The starting design is a 92-residue minibinder that lays its second and third helices against a glutathione binding-like protein from Acinetobacter baumannii. Nothing here comes from an experiment: the structures and all effects on binding are computed.

Target sequence: LIPKSSSFERYEMMSLLSIISMDIHKNFSAFFYKEKIDSWIEVSKHKLSRSFDFIENKLQSNQYLNGNEISIADFYFFVMLHWCDYFSIDLEKWPKILNLKYNLGKRSSVQEVLKFESSIVL

Starting binder: MSPEQRKVLDEHEENAEEIVREVEEAEEKGDKEKLEELAPRAFEVSFDALLLLLTIIVDDDDDDDDDDDDDPLYLVISMLRFNLKILEKLNQ

In silico complex, binder last:
């Protein structure tokens, strides 16, 4: 799930994690407030859309975000896509992302994580 | 992991444990107003802890003998699911 130290794949995974955290995850903050600030929600959706545009282009022929092997970036991204379902953010504009979401959702490890309540606490 | 990273992680774990206790107490009392107040704070605590953990995971102290490669993944997923569970309770 984590490429070897100093590899190109480790470097690329670190770049993906930065994008997912700062350009996707962070943009869900506005949705957690009781009082929705419309302009903040709209900016957040716009930023999510641009981030998904970038990832859609990056996916090209790759099976996973970081190439042909699944990594933690795929799991993190999958959870972010699941939040899109919760907040009714339509993903039809990004068919490669939708295909990735579908394929990840079929993996037993992903299904168990989504169903399993972890006793691990920070 | 360095001693400094361990200390910061411990502080984040304490913050996460506190928010979990507050959410559980509010759920038990049926205090929806408190849950709504806690939701953005729970998001922030989880996001900050996740960023720290991701930094630790991708640090250059590679150890192929370490059976803990999946533990950071469970932690990330658990924090994200905790946030979703709060939202689900608020929509009930």

On helix 2, binder F43 and F47 rest around target H25 and K26. On helix 3, binder L80 sits among target Y76, V79, M80 and W83, while binder R81 and K85 reach toward target E117. Each candidate is built on, and compared with, the best design so far, called the template.

## Position 80

How does binding shift, if at all, with L to Y at position 80? It is predicted to shift downward, so the template stays.

Leucine fits among target H25, Y76, V79, M80 and W83. Tyrosine is bulkier and has a polar tip, which may not suit that pocket, but this candidate has no reliable pose to check.

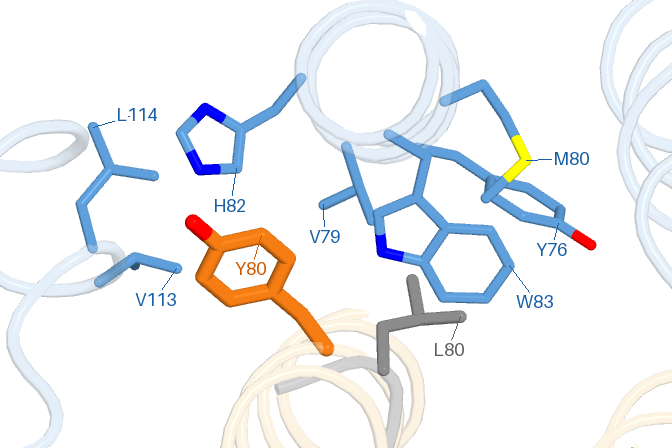
L to Y at position 80 near target Y76, V79, M80 and W83, with the old side chain gray, the new one orange and target residues blue. Here and below, any dashes link polar atoms that lie close in one sampled model; the text follows the consensus of the predictions, so the two can differ.

## Positions 39 and 47

How do A to G at position 39 and F to R at position 47 compare with the template? The pair is predicted to underperform it badly.

Binder A39 only grazes target F32, whereas F47 lies against target S21, H25 and K26. Glycine can loosen a helix, and arginine would bring positive charge near K26. Either could hurt, and the new pose is too uncertain to interpret.

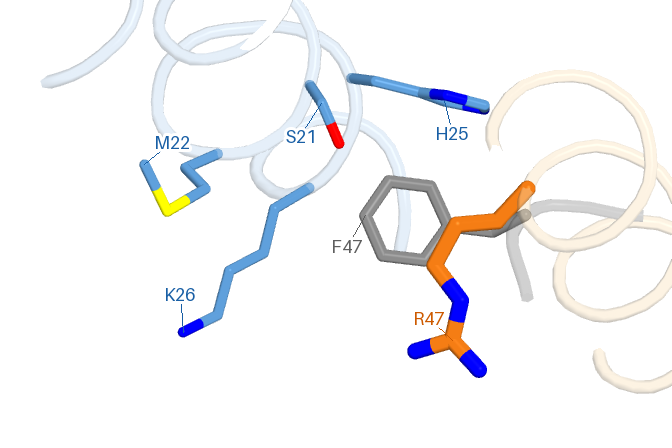
F to R at position 47 beside target S21, M22, H25 and K26.

## Positions 50 and 69

How is binding affected by L to V at position 50 and D to V at position 69? Positively, in the prediction, and both mutations enter the template.

Position 50 touches target Y76 before and after. Binder D69 has no stable partner, but valine meets target I2. That hydrophobic pairing may help, though neither mutation is tried alone.

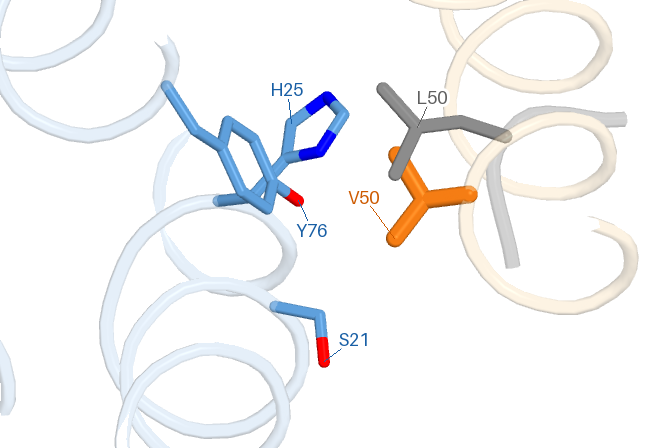
L to V at position 50 near target S21, H25 and Y76.

## Position 36

Does binding shift with E to D at position 36? No real shift is predicted, and the template keeps glutamate.

Both acids form a salt bridge with target K34, suggesting that the pairing tolerates a shorter side chain.

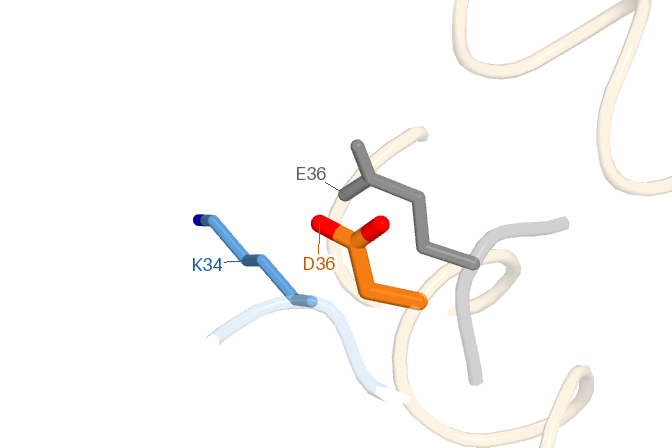
E to D at position 36 beside target K34.

## Positions 61 and 63

How do D to S at position 61 and D to N at position 63 measure up? They probably match the template in predicted binding, and are left out.

Both loop aspartates merely brush the target, near S5. Asparagine finds no partner. Serine hydrogen-bonds to target R10, but binder I57 and D60 lose their backbone bonds to that residue, perhaps cancelling the gain.

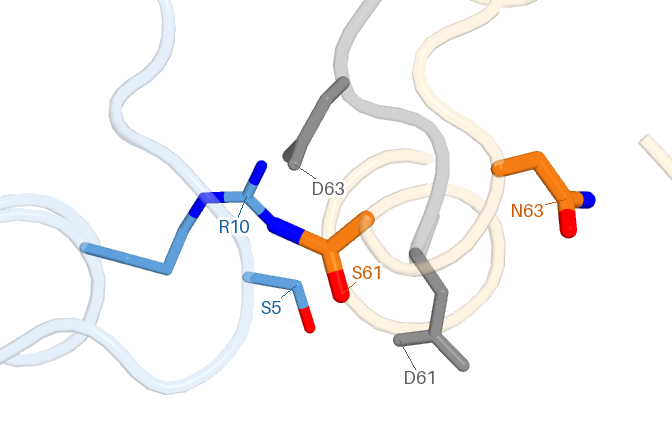
D to S at position 61 and D to N at position 63 near target S5 and R10, with the old binder laid onto the new pose.

## Position 24

What does E to R at position 24 do to binding? It is predicted to help, and R24 joins the template.

Glutamate on helix 1 makes no lasting contact, while arginine reaches L122, the target's last residue. Its long side chain offers packing surface, and its charge may suit the chain's acidic end.

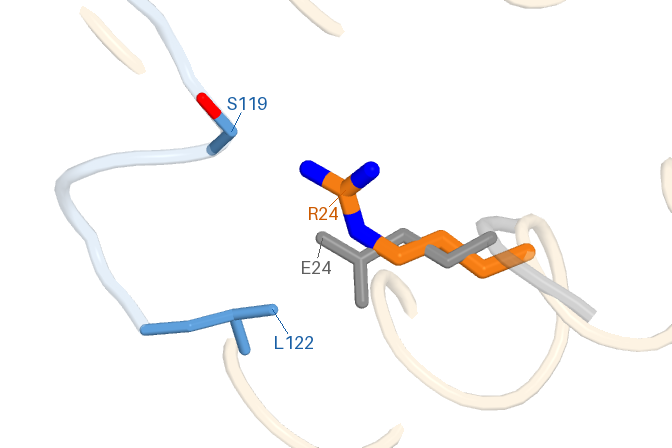
E to R at position 24 near target S119 and L122.

## Position 43

Which way does binding move with F to K at position 43? Downward, according to the prediction, so phenylalanine stays.

The ring contacts target H25, K26, F28, S29, F32 and W83. Lysine keeps most of these neighbours and adds hydrogen bonds to H25 and S29, but a flexible, charged chain is probably a poor substitute among aromatics. Binder E36 and P40 also lose touch with target K34 and Y33.

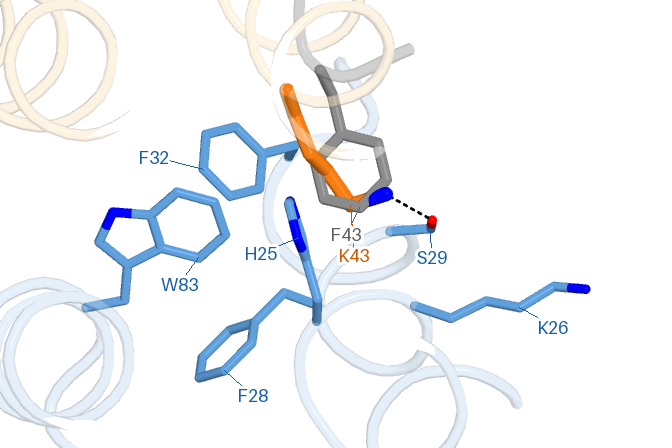
F to K at position 43 among target H25, F28, S29, F32 and W83.

## Positions 80 and 84

How do L to Q at position 80 and L to D at position 84 fare against the template? They are predicted to underperform it and are dropped.

Of the pocket around position 80, glutamine retains only target Y76. Aspartate at 84 hydrogen-bonds to target H82 and still touches Y86, but gives up leucine's contacts with W83 and F87. Both plausibly sacrifice hydrophobic packing.

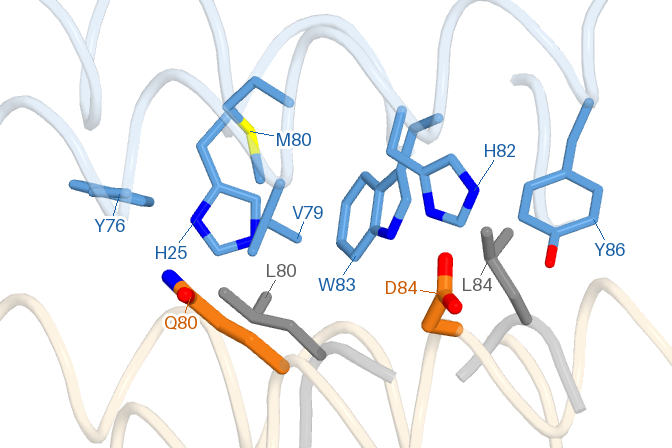
L to Q at position 80 and L to D at position 84 near target Y76, H82, W83 and Y86.

## Position 17

How does E to R at position 17 affect binding? Favorably, in the model, and R17 is carried forward.

Glutamate just skims target V121, whereas arginine lies against target I120. As at position 24, a longer, positive side chain seems to suit the target's tail.

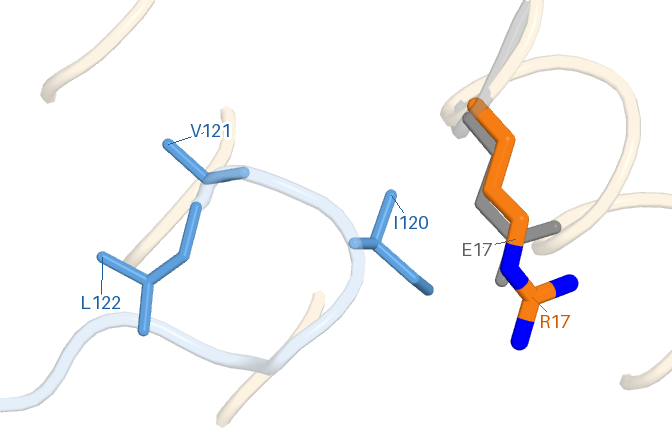
E to R at position 17 beside target I120, V121 and L122.

## Position 43 again

With R17 in place, how does binding shift with F to K at position 43? It is predicted to drop sharply, and the template stands.

Lysine again trades the ring's packing for a flexible chain bonded to target H25 and S29. This time the pose moves: binder E13 and R17 leave target I120, and binder R24 loses a hydrogen bond to target V121. That disruption may explain the larger penalty.

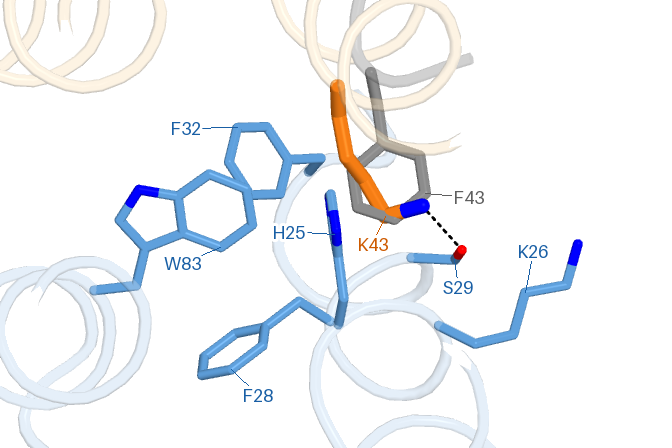
F to K at position 43 with target H25, K26, S29, F32 and W83.

## Positions 53 and 57

How do L to D at position 53 and I to V at position 57 compare? They are expected to bind less well than the template and are discarded.

Binder L53 lightly touches target I72, while aspartate has no partner. Valine keeps isoleucine's contact with target M14 but not its backbone bond to R10, and binder V69 slips off target I2. Charge near a hydrophobic patch, reduced bulk or both could be responsible.

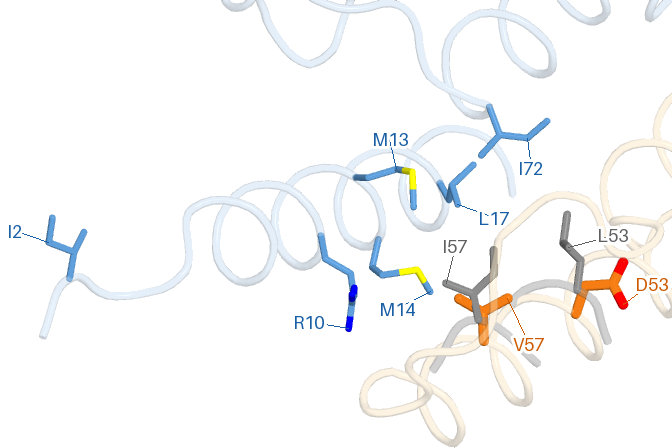
L to D at position 53 and I to V at position 57 near target R10, M14 and I72.

## Position 78

How is binding affected by S to K at position 78? Negatively, the prediction says, so serine remains.

Serine hydrogen-bonds to the backbone of target S118, and lysine instead touches target L122. Binder E13 and R17 lose target I120, and binder K85 loses its salt bridge to target E117. The long, charged chain may unsettle the tail.

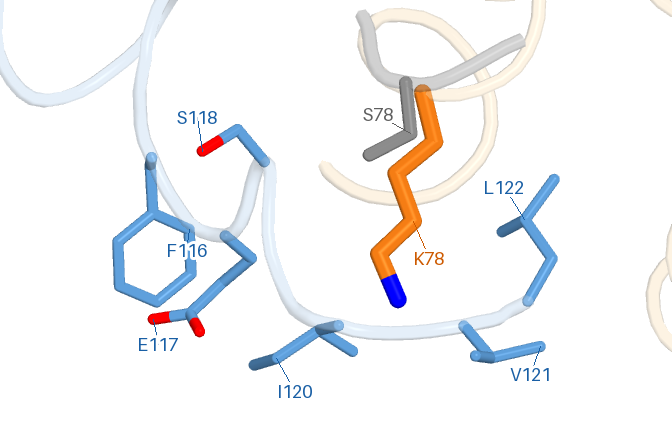
S to K at position 78 near target E117, S118, I120 and L122.

## Position 80 again

Does L to D at position 80 shift binding? It shifts steeply downward in the prediction, and leucine stays.

Aspartate hydrogen-bonds to target H82 and W83 but loses leucine's contacts with H25, Y76 and M80. Those bonds probably cannot repay the cost of burying a charge. Helix 1 also loses contacts with the target's tail.

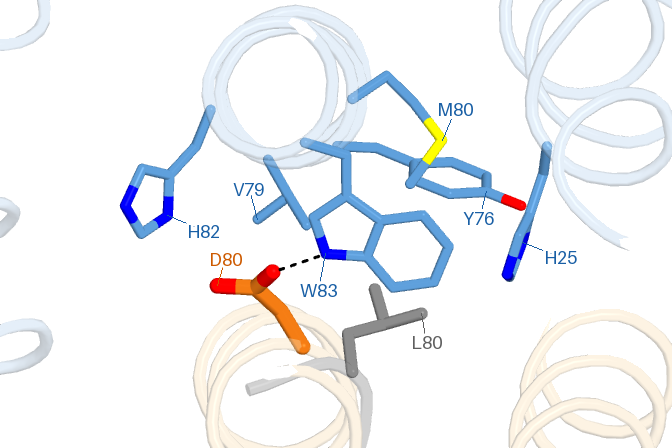
L to D at position 80 among target Y76, V79, M80, H82 and W83.

## Positions 54 and 57

How do L to I at position 54 and I to M at position 57 stack up? They probably match the template in modelled binding, and neither is kept.

Isoleucine at 54 holds target L17 but lets go of M14. Methionine preserves the contacts of I57 and adds target I2, M13, L17 and I72. The wider reach brings the pair no clear gain.

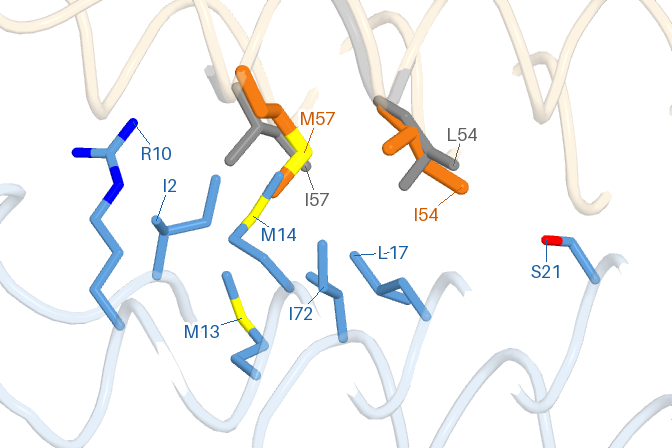
L to I at position 54 and I to M at position 57 near target I2, M13, M14, L17 and I72.

## Positions 61 and 81

Is binding affected by D to Y at position 61 and R to K at position 81? Not appreciably, in the model, so the template is unchanged.

Tyrosine reaches target I2 and R10, where aspartate only skirts S5. Lysine retains arginine's bonds to the backbone of target L114 and F116 but loses the salt bridge with E117. Gains and losses may balance.

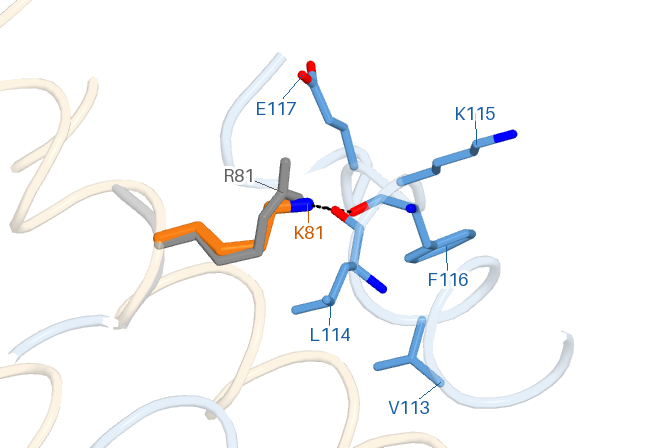
R to K at position 81 beside target L114, K115, F116 and E117.

## Position 78 again

How does binding shift with S to A at position 78? It is predicted to hold steady, and the template keeps serine.

Alanine swaps the hydrogen bond to target S118 for contact with target V121. That bond therefore looks dispensable, and lysine's earlier penalty more likely reflects size or charge.

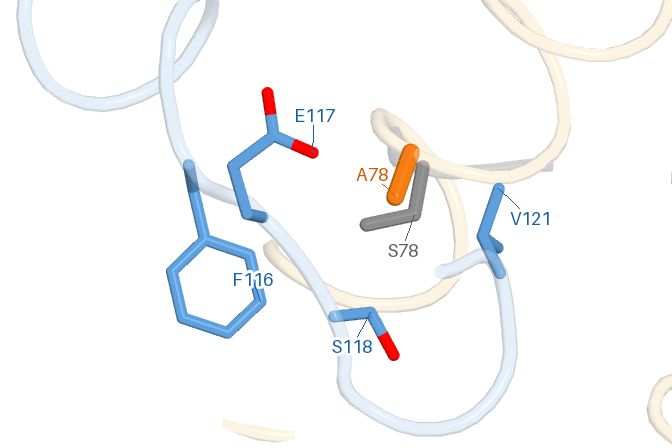
S to A at position 78 near target S118 and V121.

## Position 88

How does E to R at position 88 compare with the template? The two probably match in predicted binding, so glutamate stays.

Glutamate rests against target Y86, while arginine hardly reaches it. This contact seems to contribute little.

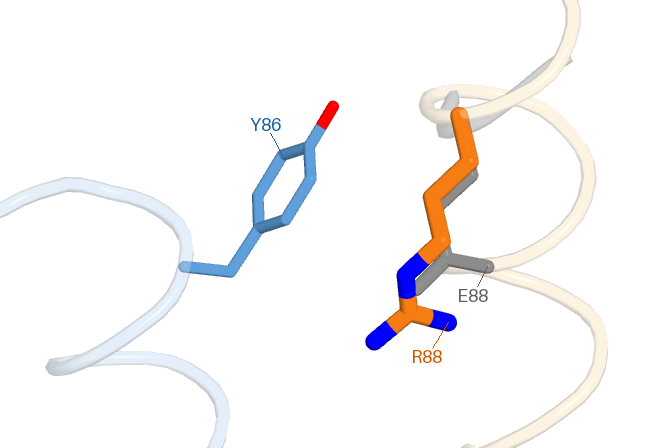
E to R at position 88 beside target Y86.

## Position 66

What effect does D to E at position 66 have on binding? Essentially none is predicted, and it is not adopted.

Neither acid makes a stable contact with the target, and the charge is unchanged.

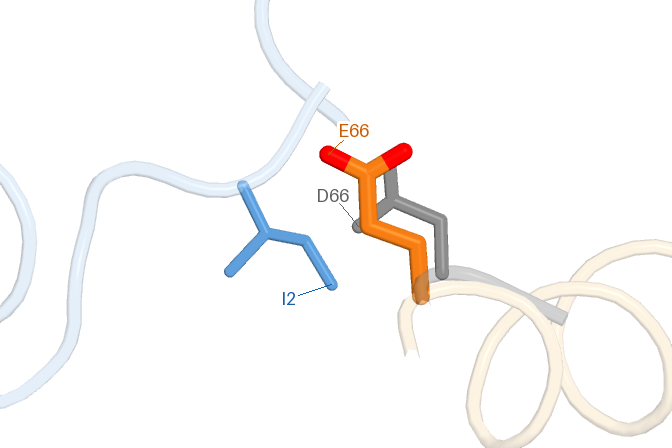
D to E at position 66 near target I2.

## Position 44

Does binding move with E to H at position 44? It stays about level in the prediction, and the template is retained.

Glutamate grazes target S29, and histidine hydrogen-bonds to target Y33. A bond at the interface's edge may gain little over bonding with water.

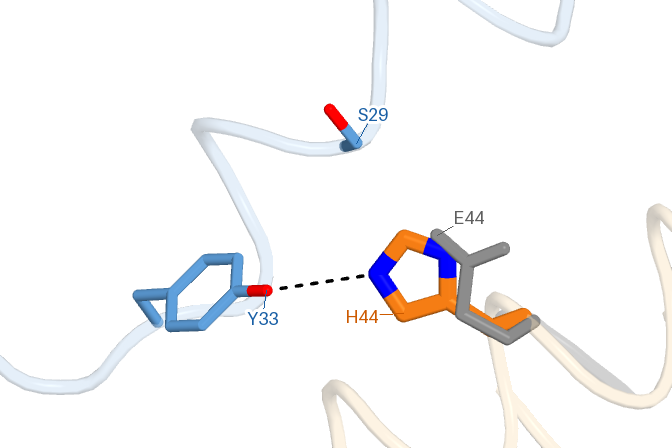
E to H at position 44 near target S29 and Y33.

## What the target wants

The best design carries E to R at positions 17 and 24, L to V at position 50 and D to V at position 69. It is predicted to bind far better than the starting design, with a confidently modelled interface.

Final binder: MSPEQRKVLDEHEENAREIVREVREAEEKGDKEKLEELAPRAFEVSFDAVLLLLTIIVDDDDDDDDDDVDDPLYLVISMLRFNLKILEKLNQ

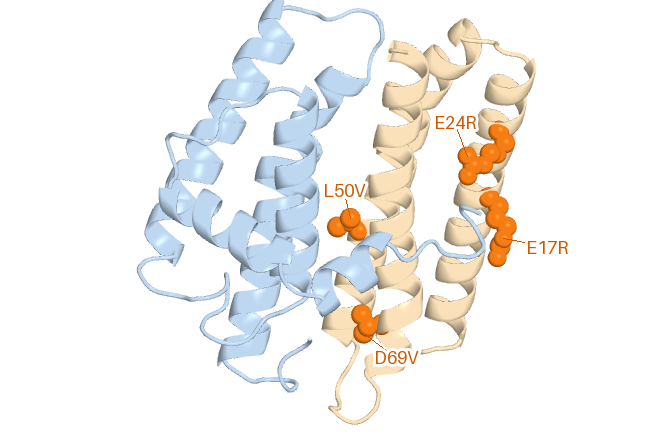
The whole final complex, with the target pale blue, the binder pale orange and side chains that differ from the start as orange spheres.

The predictions favor a hydrophobic centre: phenylalanine at binder position 43 against target F28, F32 and W83, and leucine at 80 among target Y76, V79, M80 and W83. Binder F47 and L84 also look worth preserving, as does the nonpolar pair L53 and I57, though these are only changed in paired mutations.

Around that centre, they favor arginines at binder positions 17 and 24 facing the target's tail, a small residue at 78, and valines at 50 and 69 together. Binder positions 36, 44, 66 and 88 tolerate the substitutions tried. The changes to avoid are lysine at 43 or 78, and tyrosine or aspartate at 80. In these models, new hydrogen bonds do not make up for putting a charge in the hydrophobic centre.